An antibody Fv against an Actinomadura lipoyl domain-containing protein

The binder covered a surface of short strands and connecting loops, where small hydrophobic side chains lay among exposed acidic and basic ones. That surface belongs to a lipoyl domain-containing protein from Actinomadura, of which the sequence here may be a single domain.

Target sequence: MESALVPLVVPQLGTAMDEVAVSRWLVQVGDAVRRGDPVVEIEAAKATSELEAPVDGVVTAIHVAEDAEIEVGQLLAEFEDRS

Starting Fv: VH: QVQLVQSGAEVKKPGSSVKVSCKASGGTSDYSVIGWVRQAPGQGLEWVGSVLPTYDAVNYARKFQGRVTITADKSSNIAYMELTSLRFEDTAVYYCARSDIDFKRTGGGSGFHRMEVWGQGTTVTVSS VL: QSALTQPPSASGSPGQSVTISCTGTYNTIGRFDFVSWYQQHAGKVPKLMIFEVSKRPSGVPDRFSGSKSGNTASLTVSGLQAEDEADYYCSSKDVRINDQVFGGGTKLTVL

The two are predicted to dock like this:
Amino acid sequence: MESALVPLVVPQLGTAMDEVAVSRWLVQVGDAVRRGDPVVEIEAAKATSELEAPVDGVVTAIHVAEDAEIEVGQLLAEFEDRS
Amino acid sequence: QVQLVQSGAEVKKPGSSVKVSCKASGGTSDYSVIGWVRQAPGQGLEWVGSVLPTYDAVNYARKFQGRVTITADKSSNIAYMELTSLRFEDTAVYYCARSDIDFKRTGGGSGFHRMEVWGQGTTVTVSS
Amino acid sequence: QSALTQPPSASGSPGQSVTISCTGTYNTIGRFDFVSWYQQHAGKVPKLMIFEVSKRPSGVPDRFSGSKSGNTASLTVSGLQAEDEADYYCSSKDVRINDQVFGGGTKLTVL
Repeated sequence: MESALVPLVVPQLGTAMDEVAVSRWLVQVGDAVRRGDPVVEIEAAKATSELEAPVDGVVTAIHVAEDAEIEVGQLLAEFEDRS
Repeated sequence: QVQLVQSGAEVKKPGSSVKVSCKASGGTSDYSVIGWVRQAPGQGLEWVGSVLPTYDAVNYARKFQGRVTITADKSSNIAYMELTSLRFEDTAVYYCARSDIDFKRTGGGSGFHRMEVWGQGTTVTVSS
Repeated sequence: QSALTQPPSASGSPGQSVTISCTGTYNTIGRFDFVSWYQQHAGKVPKLMIFEVSKRPSGVPDRFSGSKSGNTASLTVSGLQAEDEADYYCSSKDVRINDQVFGGGTKLTVL
């Protein structure tokens, strides 16, 4: 059995990336997800965005707590790809 | 076929602790979640927490944060739930239950919402 | 106070259909398809009857069906039989707090 770990990182959401934070996790470690499922809500520049699962798989790690400030490229979570 | 066999009934005093075991026999999966649910006499089901042993992923219901510890021994296929600072209202039947994540048959979501196999239950009585 | 609201009782005669409701919020029922239903006969362990709102595990008869509309999930038992007399619990995940929640249970009586 072989699996690949796939990261979820903070994307560039616009030109102003000050004060970006995790608002709420919608999943926990051990959850099964489908690619495109919303997994985390982030707040940037007074707007809320959802980031989506990058693969069909299992959430294997969550690295950032709710309300934590984050920056572009920061690792948020990891998934075991099971597609 | 998978079976879950739990440790025997316990009588405990307030302020003490209890550790309930849950041994899985039969087939196992790398993605098996073991959940813990309790039921006080004449009451409904209440979530306690879970473990996914493959990733050491443990989750506790907020009500039990700070009083519960859930562990698993992967080599023996035994999961444990320990509840401390016992109160009279902790008197209940404690169940373990198992779900296997099935990527082929689900549309996504969490496997612990599908508790397909249940242990026989462990009665914990808190009495002075 | 259960996070999911079920009627405390329901009843029907053999051969009829009974629907048991389970009402929550957007974050417990409406947002995702995490609803499950468990049957528990007196003195027995719970049994999974429905998962992911409407899916049946192998071995559960198709006269048990599930659905949801908005923030309310429903279990329908058609062709009611005496052995369907039991307590029924809905469950789901509260995604706001990442916690599993149960309804208070419904006692189904077969008249």

Nothing was measured at the bench: all structures and binding effects were computed. Binder residues carry H: for the heavy chain or L: for the light chain, numbered sequentially along each, and residues without a prefix belong to the target. Every mutant was made from the current lead and compared with it, beginning with the starting Fv.

1. H:Tyr55 to Glu and H:Asn59 to Gly, made together in CDR-H2, were predicted to diminish binding. The tyrosine had rested on Val58 and Thr60 and hydrogen-bonded to Glu80, while the asparagine had lain against Gln28 and bonded to the Val29 backbone. The mutant could not be placed reliably on the target. An acid beside Glu80 and the loss of the asparagine side chain were both plausible liabilities, but their effects could not be separated.

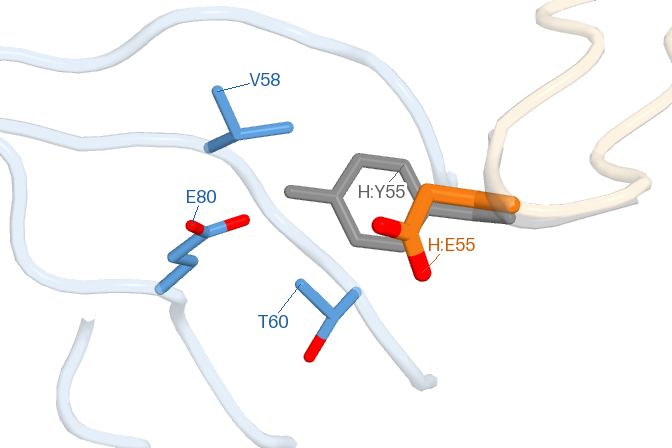
H:Tyr55 to Glu, overlaid on the earlier pose near Val58, Thr60 and Glu80, with the old side chain gray, the new one orange and target residues blue. Dashes in these pictures mark polar contacts in a single prediction; the text goes by what most predictions agree on, which may be fewer bonds.

2. H:Asn59 to Asp, on its own, scored below the current lead. Again the model settled on no dependable binding mode. Aspartate has nearly the shape of asparagine but adds a charge and lacks the amide hydrogen-bond donor, which suggested that the site by Gln28 and the Val29 backbone needed a neutral amide.

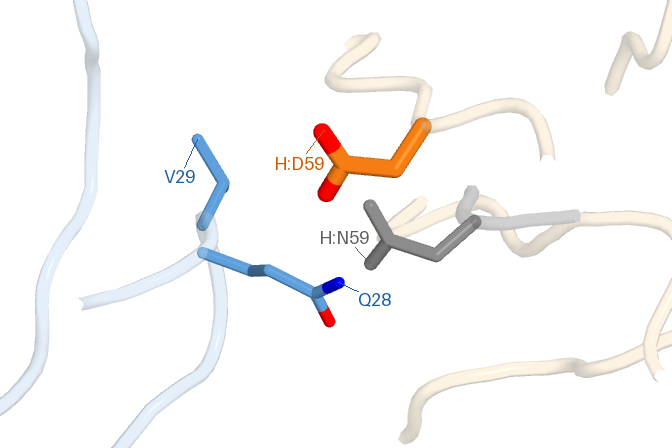
H:Asn59 to Asp, shown with target Gln28 and Val29.

3. H:Phe103 to Ile, in CDR-H3, was predicted to bind worse. The ring had covered Gly57, Val58 and Arg82, whereas the position of the isoleucine was too uncertain to interpret. A flat aromatic face can lie over a glycine and alongside an arginine, and a shorter, branched side chain probably could not do the same.

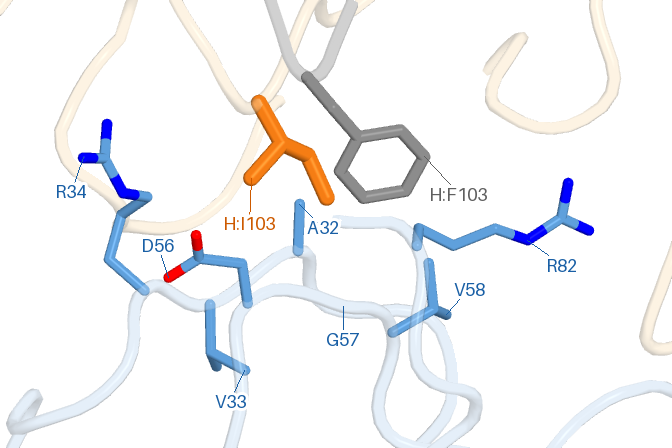
H:Phe103 to Ile, shown with the target surface around Gly57, Val58 and Arg82.

4. L:Arg31 to Leu, in CDR-L1, underperformed in silico. The arginine had leaned on Leu26 and formed salt bridges with Glu41 and Glu50, at the price of sitting near the like charge of Arg24. No trustworthy pose emerged for the leucine, so giving up the acidic partners apparently cost more than relieving the repulsion saved.

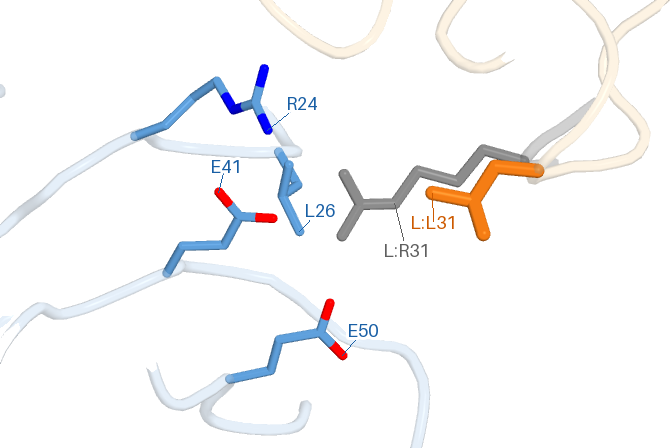
L:Arg31 to Leu, overlaid on the earlier pose with Arg24, Leu26, Glu41 and Glu50.

5. L:Lys93 to Gln, in CDR-L3, was predicted to destabilize the complex. The lysine had been paired with Asp31, and glutamine, though long and polar, cannot make a salt bridge. The mutant's docking was uncertain, so the importance of that charge remained an inference. The starting Fv was still the current lead.

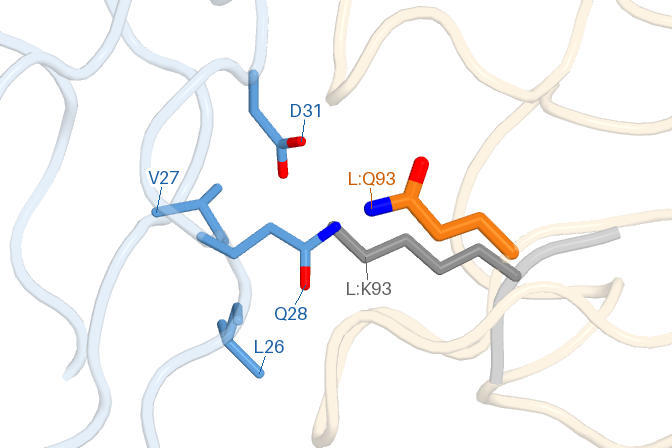
L:Lys93 to Gln, overlaid on the earlier pose near Asp31 and Leu26 through Gln28.

6. L:Asn98 to Leu, also in CDR-L3, was predicted to boost binding. A hydrogen bond to the Trp25 backbone gave way to packing along Leu26, Val27 and Gln28, and burying this largely nonpolar stretch was probably worth more than the polar contact. CDR-H3 adjusted too: H:Phe103 reached Ala32, and H:Ser110 left Asp31 to hydrogen-bond with Asp37. The mutant became the current lead, even though L:Lys55 now approached the like-charged Arg34.

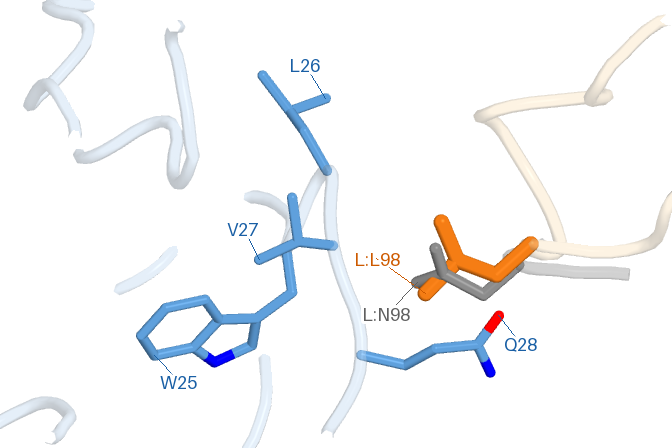
L:Asn98 to Leu, shown with target Trp25, Leu26, Val27 and Gln28.

7. L:Arg31 to Leu, repeated in this new background, scored below the current lead. This time the complex could be examined, and the leucine only grazed Leu26 and Pro38, with the salt bridges to Glu41 and Glu50 gone. A new hydrogen bond from L:Asn27 to Arg24 and contact between L:Phe32 and Asp37 evidently did not compensate. Both attempts pointed to a need for a long, basic side chain here.

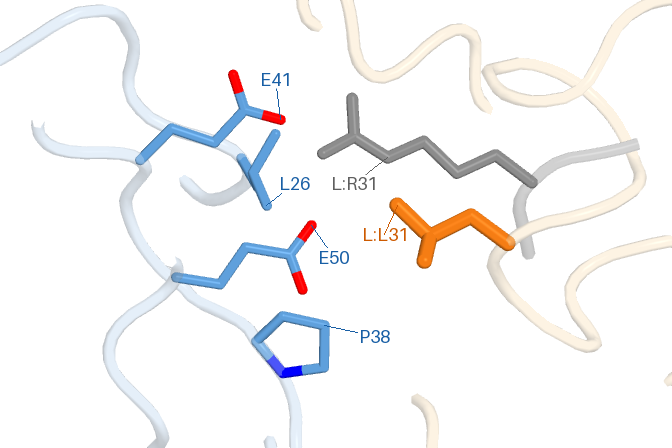
L:Arg31 to Leu, shown with target Leu26, Pro38, Glu41 and Glu50.

8. With L:Leu98 to Ile, the Fv was predicted to bind worse. Isoleucine kept Val27 and Gln28 but lost Leu26, and the bond between H:Ser110 and Asp37 also disappeared. Since the residues are isomers, shape was the likely explanation: leucine branches farther from the backbone and seemed better able to span the patch. Leucine was retained.

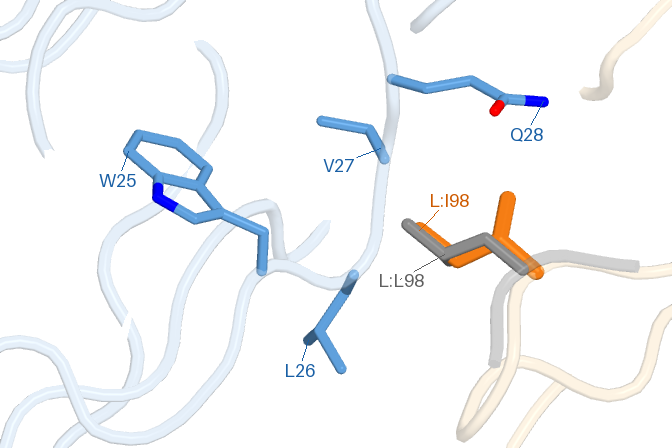
L:Leu98 to Ile, shown with the target segment from Trp25 to Gln28.

9. H:Tyr31 to Met in CDR-H1, combined with H:Ser110 to Tyr in CDR-H3, left predicted binding about the same. Methionine preserved the packing on Val58 and Arg82 but not the hydrogen bonds to Glu80 and Arg82, although H:Asp30 gained a salt bridge to Arg82. The new tyrosine gave up serine's bond to Asp37, spread over Ala32, Val33 and Arg34, and hydrogen-bonded to Arg34. Gains and losses may have cancelled, or both substitutions may have been neutral. Neither was carried forward.

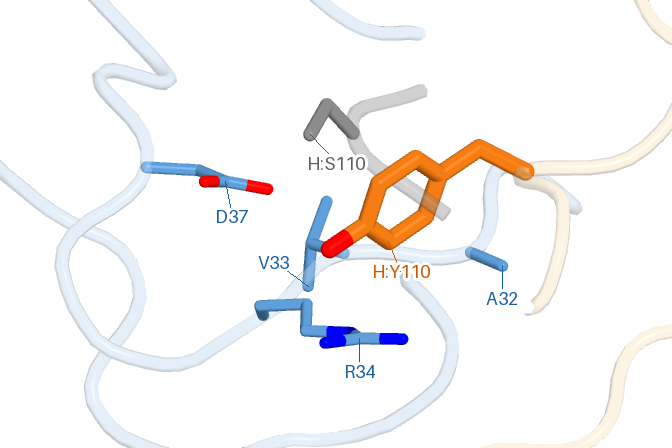
H:Ser110 to Tyr, with the old binder overlaid on the new pose, near Ala32, Val33, Arg34 and Asp37.

10. H:Gly109 to His, in CDR-H3, scored level with the current lead. Glycine had merely skimmed Ala32, Val33, Arg34 and Asp37, while histidine settled against Val33 and Asp37. Elsewhere L:Arg96 met Arg24, L:Lys55 moved away from Arg34, and H:Ser110 lost its bond to Asp37. There appeared to be room for a ring but no net reward, and the glycine stayed.

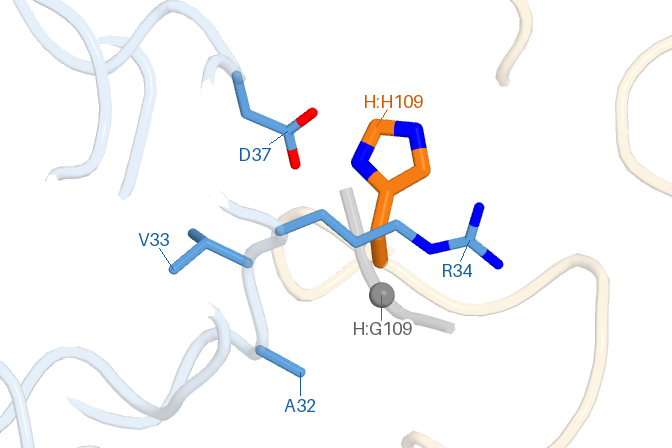
H:Gly109 to His, shown with target Ala32, Val33, Arg34 and Asp37.

11. H:Tyr55 to Arg, back in CDR-H2, was predicted to diminish binding. Arginine formed a salt bridge with Glu80 and still touched Thr60, but it lost the ring's packing on Val58 and Glu80, and H:Ser110 again let go of Asp37. Tyrosine, which offered a broad face and a hydroxyl together, seemed to suit this site better than a complementary charge did. The earlier glutamate mutant was consistent with that reading.

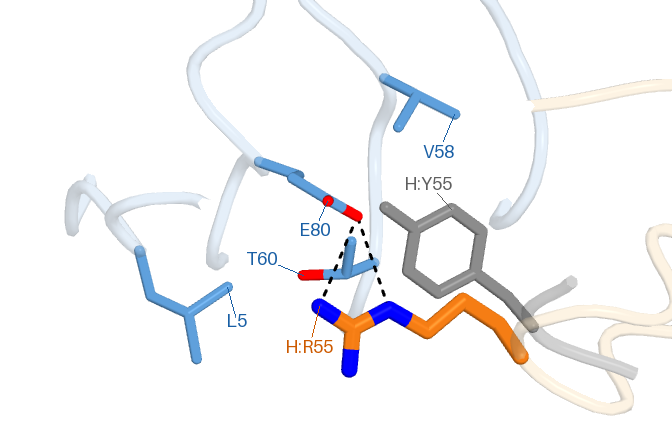
H:Tyr55 to Arg, shown with target Leu5, Val58, Thr60 and Glu80.

12. H:Phe112 to Pro, in CDR-H3, made no appreciable difference in silico. The phenylalanine had touched Gln28 in the starting Fv but by now only brushed Ala32, and proline made no consistent contact. The contacts of H:Phe103 with Ala32 and H:Ser110 with Asp37 lapsed, as did the unfavorable approach of L:Lys55 to Arg34. The ring was apparently contributing little, and the current lead was unchanged.

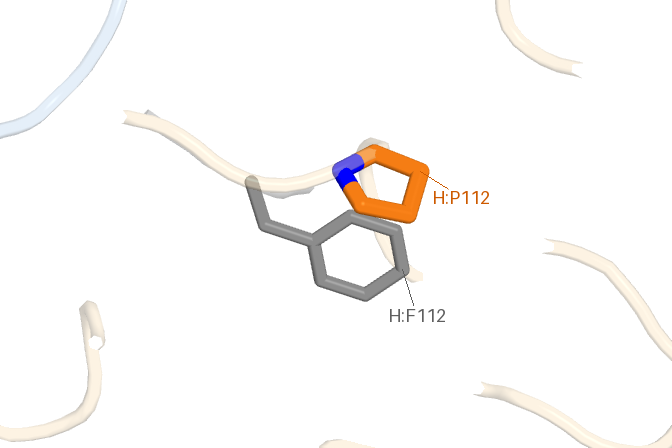
H:Phe112 to Pro, with no target residue near enough to be drawn.

13. H:Ser110 to Pro outperformed the current lead in silico. Proline exchanged the hydrogen bond to Asp37 for packing on Val27 and Asp37. H:Arg105 gained a backbone hydrogen bond with Arg34, L:Lys55 drew away from that arginine, and H:Phe103 left Ala32. Added contact alone seemed an incomplete explanation, since tyrosine here had brought no gain in its double mutant. Proline may also have stiffened this glycine-rich loop in a useful conformation. It joined L:Leu98 in the current lead.

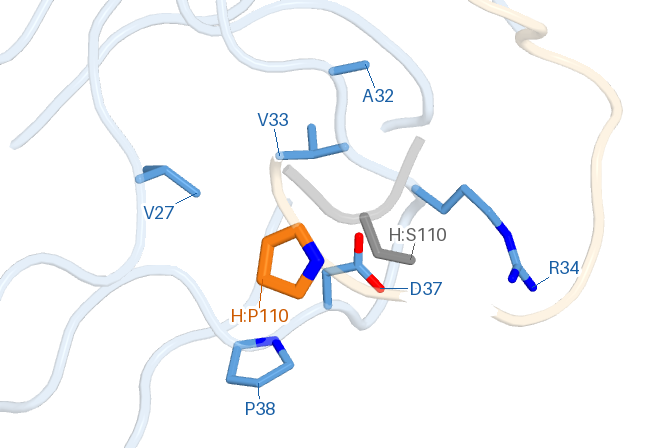
H:Ser110 to Pro, shown with target Val27, Asp37 and neighboring residues.

14. H:Asn59 to Asp in CDR-H2, together with H:Ile101 to Lys in CDR-H3, was predicted to bind far worse. The asparagine had packed against and hydrogen-bonded to Gln28, the isoleucine had rested on Ala32, and the mutant had no credible placement. Aspartate had already been unfavorable alone in the starting Fv. Putting a charge against Ala32 may have added to the damage, but the lysine was never tested separately.

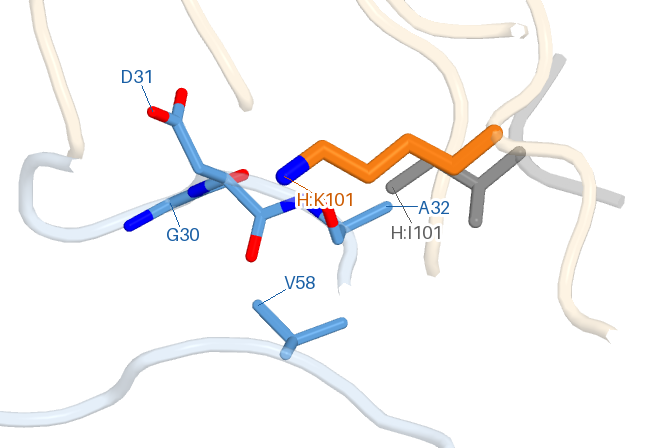
H:Ile101 to Lys, overlaid on the earlier pose with Gly30, Asp31, Ala32 and Val58.

15. H:His113 to Lys in CDR-H3 and L:Arg96 to Asp in CDR-L3 were together predicted to stabilize the complex. The histidine had made only glancing contact with Asp31, and the lysine formed a salt bridge to it. The arginine had hovered by the like-charged Arg24, and the aspartate formed a salt bridge there instead. Both substitutions matched a target charge with its opposite, so neither could be given sole credit, and both were kept.

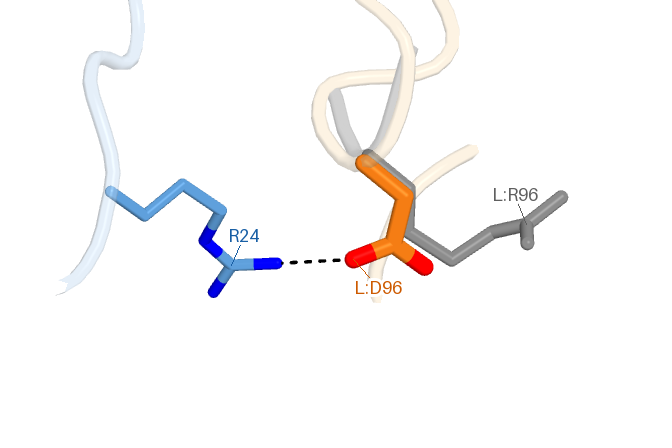
L:Arg96 to Asp, shown with target Arg24.

That mutant was the best design overall. It carried L:Asn98 to Leu, H:Ser110 to Pro, H:His113 to Lys and L:Arg96 to Asp, and it was predicted to bind far better than the starting Fv, with a confidently modelled interface.

Final Fv: VH: QVQLVQSGAEVKKPGSSVKVSCKASGGTSDYSVIGWVRQAPGQGLEWVGSVLPTYDAVNYARKFQGRVTITADKSSNIAYMELTSLRFEDTAVYYCARSDIDFKRTGGGPGFKRMEVWGQGTTVTVSS VL: QSALTQPPSASGSPGQSVTISCTGTYNTIGRFDFVSWYQQHAGKVPKLMIFEVSKRPSGVPDRFSGSKSGNTASLTVSGLQAEDEADYYCSSKDVDILDQVFGGGTKLTVL

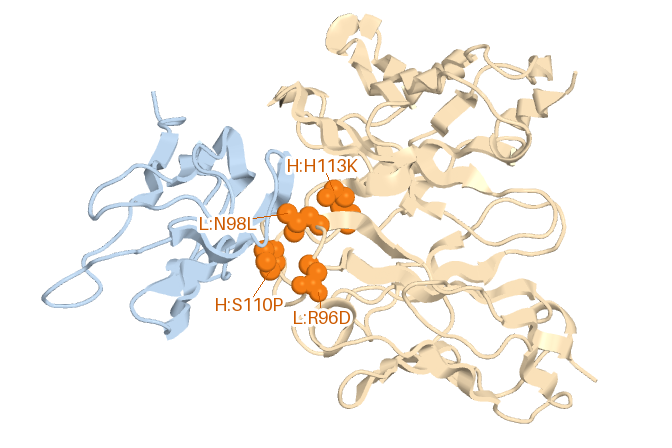
The whole final complex, with the target pale blue, the binder pale orange and the side chains that differ from the start as orange spheres.

For this target, the predictions favored aromatic cover around Val58, with H:Phe103 over Gly57 and Arg82 and H:Tyr55 bonding to Glu80. Along Leu26 to Gln28 they favored leucine at L:98, with proline at H:110 against Val27 and Asp37 and a neutral amide at H:59 beside Gln28 and Val29. The target's charges were best met by their opposites: L:Arg31 for Glu41 and Glu50, L:Lys93 for Asp31 and, on the evidence of a joint substitution, H:Lys113 for Asp31 and L:Asp96 for Arg24. H:109 and H:112 tolerated the changes tried. The predictions argued against removing the charge at L:31 or L:93, placing an acid at H:59, trading the ring at H:55 for a charged side chain, and using isoleucine at H:103 or L:98.